Nanobody design against a Lactobacillaceae DJ-1/PfpI protein

The target is a DJ-1/PfpI domain-containing protein from Lactobacillaceae, possibly one domain of a longer chain. The site spans a helix, a strand and nearby loops toward its N-terminus. All structures and outcomes here are a computer model's predictions, with no laboratory measurement behind them.

Target sequence: MEQIPADCELLILIGGNSWQIKNSVLKQLLQDRLKNNKFVGAICGAVDYLAKNGLLTNFKHTGNAQYLWKDFDQYQNKSDFLEEQTVRDHNLVTANGTAPLEFTKQVLKMIKFKNSEQIDKDIYLYEFGFYQYCQKYGNPYA

Starting nanobody: DVQLVESGGGLVQPGGSLRLSCAASESIFRHYHWAWYRQGPGEQRELVAVILNDGTAYYADSVKGRFTISRDNAKNMVYLLMSNLRPEDTAVYYCNRFLYGPWGQGTQVTVSS

Folding the sequences together gives this model.
């Protein structure tokens, strides 16, 4: 799987039950990455972790729901929350847990995995399927 | 499914050293970030150290300066060199890809006089 360009270092955080692990290292790593303009993607519960640790500061973002963060003392830029399926701001992509395809699309565009048009076509295929894809773009295998 | 085999644990006195090894059956091992975790009796599992695919390492504050994580991409191995061990380092140690499960059996490290 050589889907990530060699000159691009990407860290993808996916929400799930593993966020119950005591993890002072992750905060250090994420602070370093965000400060140094390295790419970060976070979806679902992973965005809750970013919010709790003040790592969304200076980034427009989204997540599962902003009200879940009412007691997060380090979450200070509440006006930067956008009620969208996914939000990209510079080197950070955040997403609601219901938006994995939109999250993937924004991450691939952020890292410039392919040109933007081809990324749109690839995501369209997975979202709507082969037959609708062919109606819009033609058969990709012919 | 990644198969993980941790080894190198044992009983050691305070101040002692151990080197843990993790063998991973992963064809694209070099592309992942790898980590060591630990869990003491009745305690929450803790991430101890991370080594990124470019070799950059990060450590929990509780072990910084005493533990060294390393990797051998040719052998699909991850190592944890633990020095100046303390009783609070007693735990089952697990390796895994950074921020992923499932878990292997782990290797027991016991620090006791």
């Amino acid at each position: 799987m050589e889907q990530i360009p060699a000159d691009c270092e990407l860290l993808i955080l996916i929400g799930g039950n593993s966020w119950q692990i005591k993890n002072s290292v992750l905060k250090q790593l994420l602070q370093d990455r965000l400060k140094n303009n390295k790419f970060v993607g976070a979806i679902c519960g992973a965005v809750d972790y970013l919010a709790k640790n003040g790592l969304l500061t200076n980034f427009k973002h989204t997540g599962n729901a902003q009200y879940l963060w009412k007691d997060f003392d380090q979450y200070q830029n509440k006006s930067d929350f956008l009620e969208e399926q996914t939000v990209r701001d510079h080197n950070l992509v955040t997403a609601n847990g219901t938006a994995p395809l939109e999250f993937t699309k924004q991450v691939l565009k952020m890292i410039k995995f392919k040109n933007s048009e081809q990324i749109d076509k690839d995501i369209y295929l997975y979202e709507f399927g082969f037959y609708q894809y062919c109606q819009k773009y033609g058969n990709p295998y012919a | 499914d990644v198969q993980l085999v941790e080894s190198g644990g044992g009983l050691v006195q305070p101040g002692g050293s151990l080197r843990l090894s993790c063998a991973a059956s992963e064809s694209i091992f070099r592309h992942y970030h790898w980590a060591w975790y630990r869990q003491g009796p009745g305690e929450q599992r803790e991430l101890v150290a991370v080594i990124l695919n470019d070799g950059t390492a990060y450590y929990a504050d509780s072990v910084k300066g005493r533990f060294t994580i390393s990797r051998d991409n040719a052998k699909n191995m991850v190592y944890l060199l633990m020095s100046n061990l303390r009783p609070e380092d007693t735990a089952v140690y697990y390796c895994n890809r950074f921020l992923y499960g499932p878990w292997g059996q782990g290797t027991q490290v016991t620090v006791s006089s």

Numbering runs sequentially along each chain, not by an antibody scheme, and mutations always belong to the binder. At the start, CDR3 residue F98 rests on target L11, L26 and L29, CDR2 lies near target E9 and D32, and the framework meets target Q20 to V25.

The first candidate, Y58T in CDR2, ranks lower than the starting design. The tyrosine covers target V25 and L29 and hydrogen-bonds to D32. Threonine is probably too short to do either, and the model cannot place this binder reliably.

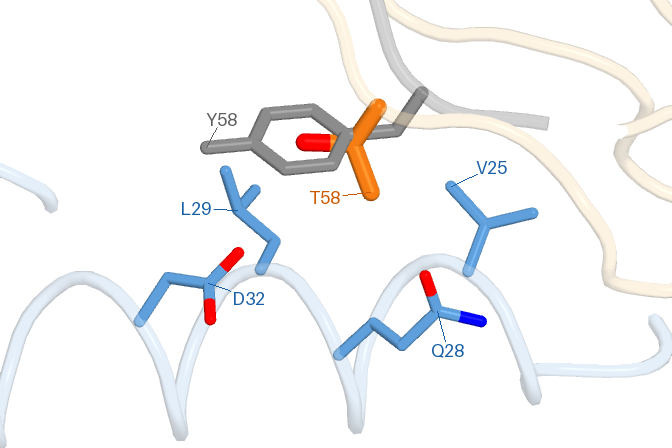
Y58T beside target V25, Q28, L29 and D32, with the old side chain gray, the new one orange and target residues blue. These views use one predicted model apiece and draw its polar contacts as dashes; the description keeps to bonds found in a majority of the models.

F98Y in CDR3 is predicted to be harmful. Phenylalanine sits among target L11, L26 and L29, whereas the tyrosine variant has no dependable pose. Those leucine side chains offer a hydroxyl no partner, which may explain the loss.

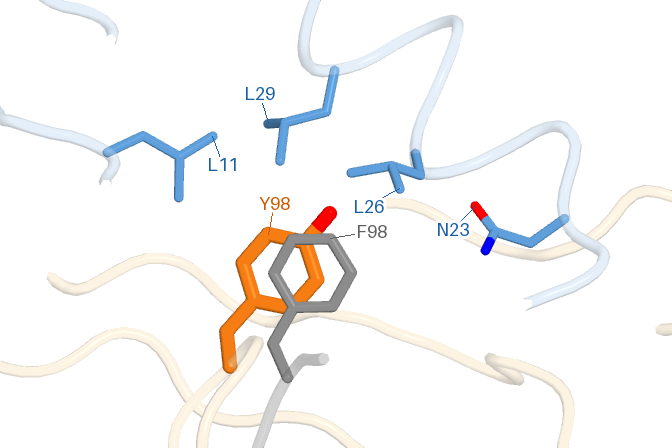
F98Y with target L11, N23, L26 and L29.

Next door, L99M ranks about the same. Methionine keeps leucine's contact with target L26 and also reaches W19, so a flexible hydrophobic chain seems tolerable here. The starting design remains the current lead.

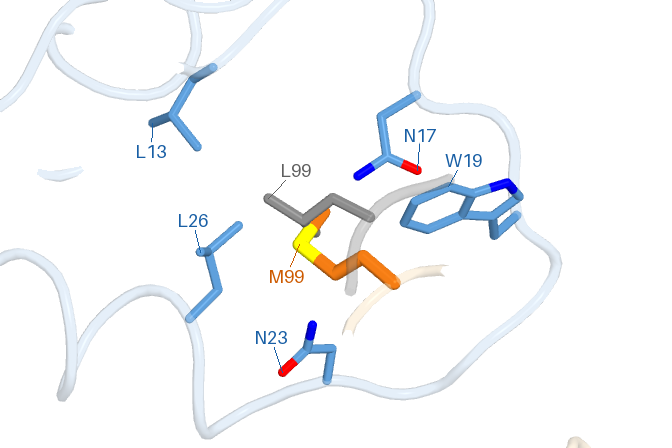
L99M near target L13, W19, N23 and L26.

Together, L52I, D54S and L99F underperform in silico. In the current lead, CDR2 residue L52 grazes target E9 and L29, D54 lies near the similarly charged E9, and L99 touches L26. The variant's placement is uncertain, and no single mutation can be blamed.

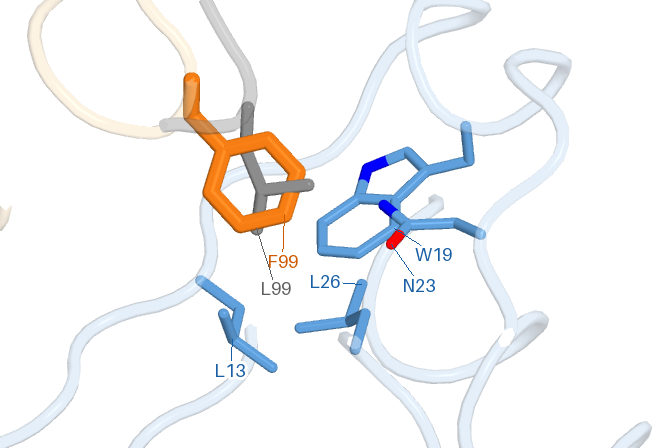
L99F near target L13, W19, N23 and L26.

Y58F, F98S and L99F are inferior by the score, again without a reliable pose. The set removes the hydroxyl that bonds to target D32, takes a ring off the leucine patch and adds bulk beside L26. Any of these could matter.

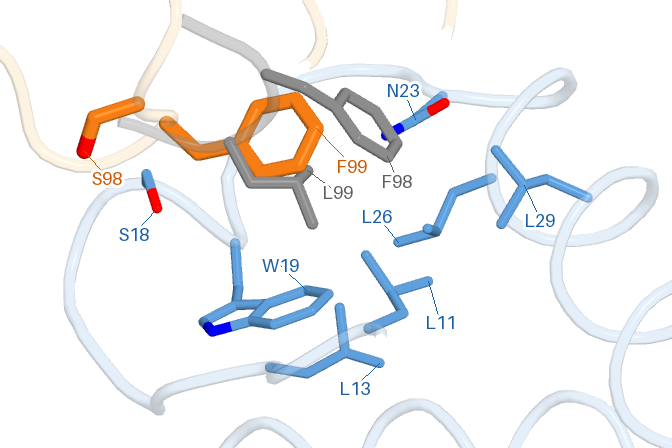
L99F and F98S overlaid on the earlier pose, near target L11, W19, L26 and L29.

D54R ranks higher and becomes the current lead. Aspartate puts a negative charge beside target E9, whereas arginine lies against E9 and hydrogen-bonds to the D7 backbone. Trading repulsion for a long, positive hydrogen-bond donor plausibly suits this acidic loop. Binder L52 also settles against E9, while L99 leaves target L26.

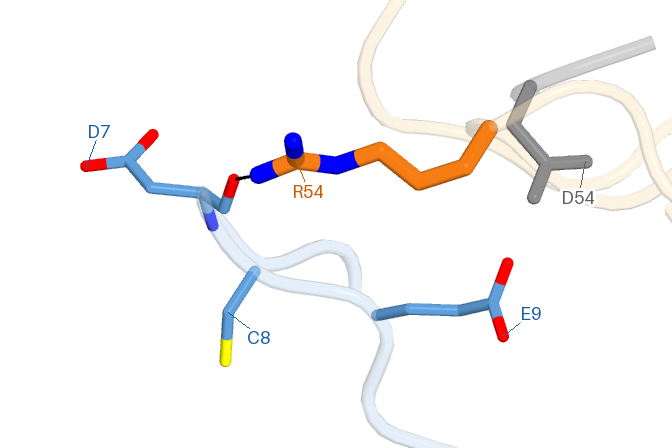
D54R with target D7, C8 and E9.

I28P, Y58K and F98V rank far lower. They replace a CDR1 residue touching target P5 and the aromatic rings on the helix and leucine patch. No trustworthy pose emerges, perhaps because lysine and valine cannot supply those broad faces.

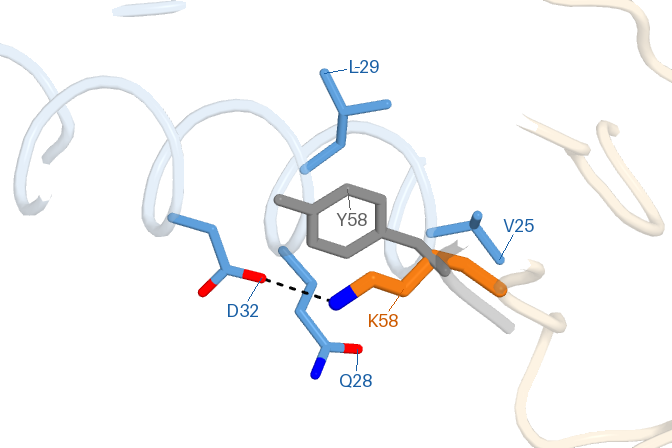
Y58K beside target V25, Q28, L29 and D32.

The combination of N53S, Y58D and L99F is predicted to be very harmful. In the current lead, CDR2 residue N53 bonds to the target C8 backbone, Y58 bonds to D32 and L99 touches M1. Aspartate at 58 could repel target D32, but with three mutations and an unsettled pose this is conjecture.

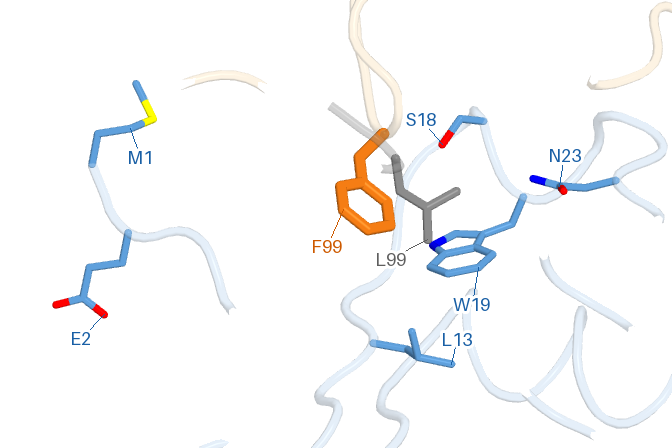
L99F near target M1, E2, W19 and N23.

Y58F alone underperforms badly in silico. It keeps the ring but removes the hydroxyl that bonds to target D32, and the model finds no convincing placement. That bond appears important in the current lead's arrangement.

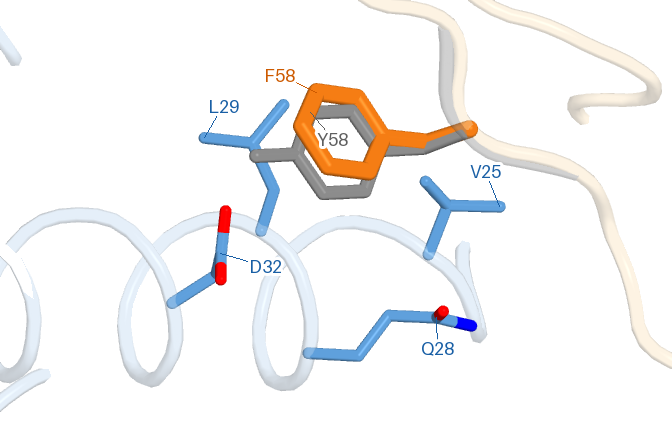
Y58F overlaid on the earlier pose, with target V25, Q28, L29 and D32.

R54D, Y100G and G101E rank lower. Aspartate again faces the negative charge of target E9, and glycine gives up the hydrogen bond and packing that CDR3 residue Y100 has with target Q3. E101, like the glycine it replaces, makes no lasting contact. The pose shifts, and either of the first two changes could be responsible.

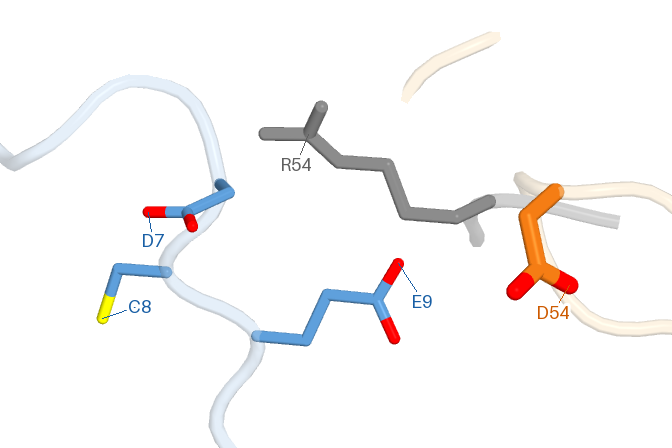
R54D with target D7, C8 and E9.

H33F, L52E and G101E are superior by the score, and all three are carried forward. In CDR1, F33 gives up histidine's hydrogen bond to the target L10 backbone and lies on L11. Where L52 simply touched target E9, E52 forms salt bridges with R33 and K38, which may outweigh its closeness to that acid. Binder R54 gains a salt bridge with E9, while E101 only brushes target I21. The individual contributions cannot be separated.

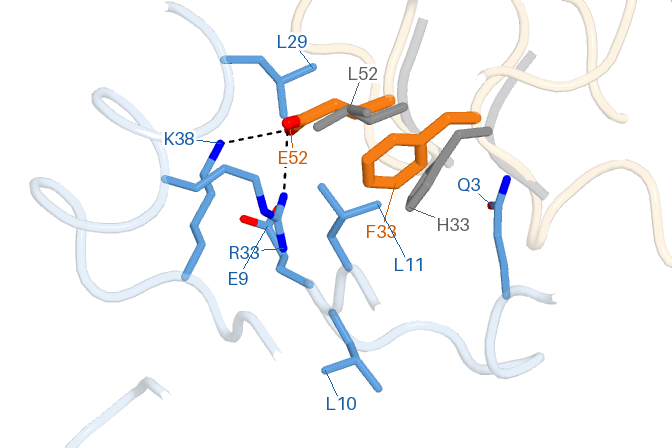
H33F and L52E among target E9, L10, L11, R33 and K38.

N53S, Y58F and Y59F outperform the current lead in silico and take its place. S53 trades a bond to the target C8 backbone for hydrogen bonds with E9, although binder R54 loses its salt bridge there. F58 stays on target Q28, L29 and D32 without the hydroxyl bond. Position 59, previously at the margin, now bonds to Q28 through its backbone. Since Y58F is harmful alone in an earlier design, the changed surroundings may be what make it acceptable.

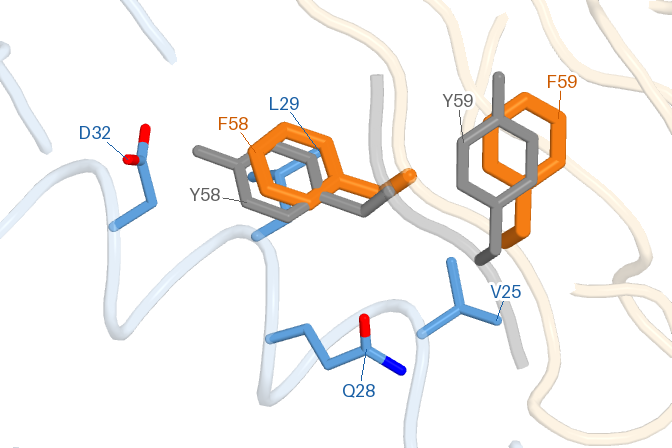
Y58F and Y59F along target V25, Q28, L29 and D32.

With E52L, T56Y and F59W, the candidate ranks far lower. The binder is modelled on a different surface, with L52 on target T104, Y56 on L101 and Y126, and the W59 backbone bonded to K114. Losing the salt bridges to target R33 and K38 may release it from the original site, though the two larger rings could contribute.

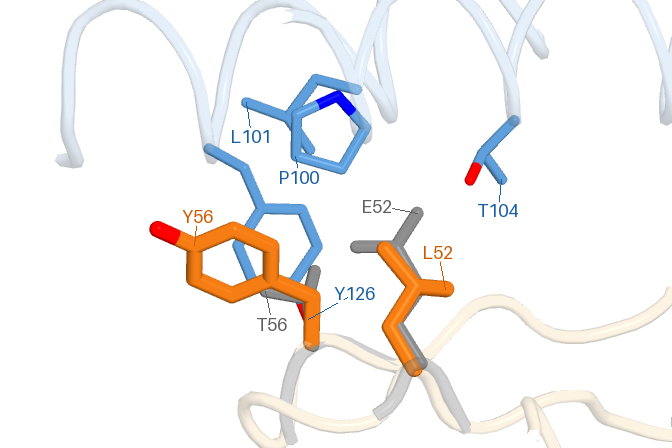
E52L and T56Y near target P100, L101, T104 and Y126, with the old binder overlaid on the new pose.

F33V, T56Q and F98G are markedly inferior by the score. Valine keeps only target E9 of the E9, L11 and R33 that F33 touches, and glycine abandons the leucine patch. Position 56 stays peripheral. The pose shifts and binder R54 loses its hydrogen bonds to the acidic loop, suggesting that the rings help hold CDR2 in place.

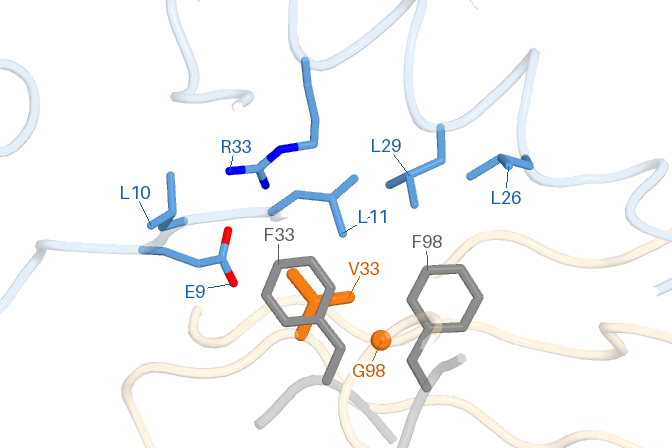
F33V and F98G with target E9, L11, L26, L29 and R33.

F58H is predicted to be harmful. Histidine still meets target L29 and D32 but loses Q28, and binder E52 slips off target E9. A smaller, more polar ring probably covers this part of the helix less well.

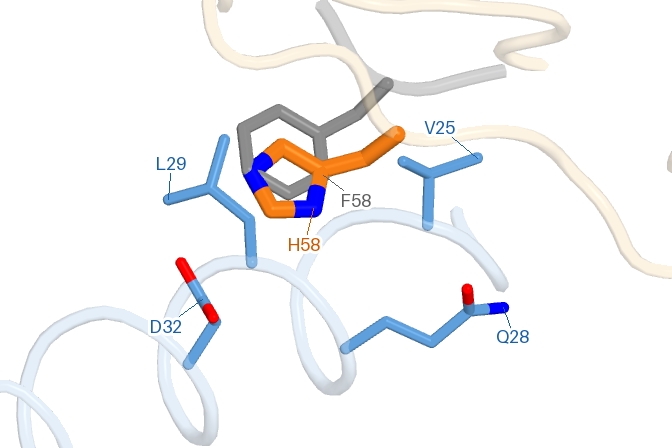
F58H beside target V25, Q28, L29 and D32.

S53W, F98L and L99S underperform severely in silico. Tryptophan loses serine's hydrogen bonds to target E9, L98 only skims the three leucines, and S99 no longer reaches target W19. Binder R54 also loses its bond to the target D7 backbone. Polar and hydrophobic contacts thin out together, so the cause may be shared.

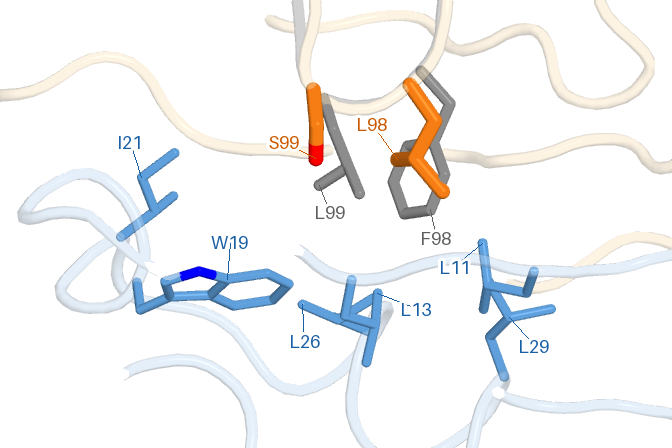
F98L and L99S near target L11, W19, L26 and L29.

F33W, T56R and F58Y rank far lower. W33 keeps target L11 and R33 but exchanges E9 for L29. R56 makes a salt bridge with target D32, and Y58 regains its hydrogen bond there. However, the pose shifts, and binder V50 and E52 lose their packing on target L29 and E9, respectively. The new bonds apparently do not make up for the rearrangement.

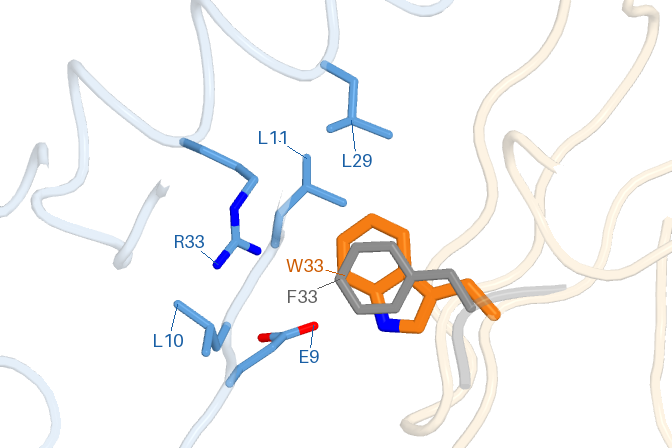
F33W with target E9, L10, L11, L29 and R33.

The best design overall carries H33F, L52E, N53S, D54R, Y58F, Y59F and G101E. It ranks far higher than the start, and its predicted interface is moderately confident.

Final nanobody: DVQLVESGGGLVQPGGSLRLSCAASESIFRHYFWAWYRQGPGEQRELVAVIESRGTAFFADSVKGRFTISRDNAKNMVYLLMSNLRPEDTAVYYCNRFLYEPWGQGTQVTVSS

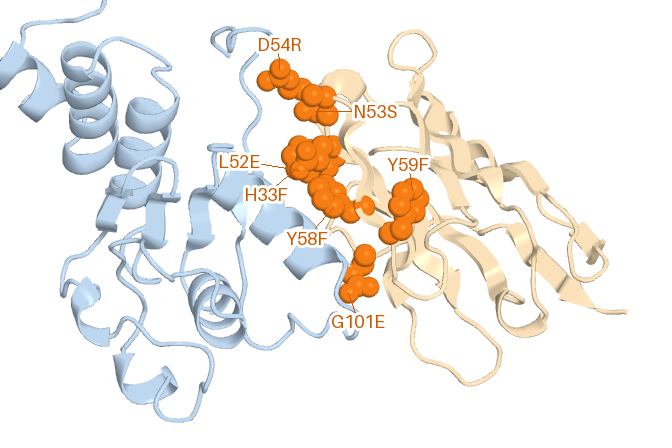
The final complex, with the target pale blue, the binder pale orange and side chains that differ from the start as orange spheres.

The predictions favor a hydrophobic center with complementary charges beside it. Target L11, L26 and L29 suit phenylalanine at binder position 98, supported by F33 on L11 and V50 on the helix. Position 58 favors a six-membered aromatic ring, tyrosine in the earlier designs and phenylalanine in the final one, with the neighboring backbone at 59 bonding to target Q28. Position 99 accepts leucine or, in the starting design, methionine.

On the polar side, the predictions favor arginine at 54 against the target's D7 to E9 loop, the only gain isolated by a single mutation. Glutamate at 52, paired with target R33 and K38, and a small hydrogen-bonding serine at 53 both arrive in favorable combinations. The predictions argue against an acid at 54, a hydroxyl or small side chain at 98, and short or charged residues at 58, though some of that evidence also comes from grouped mutations.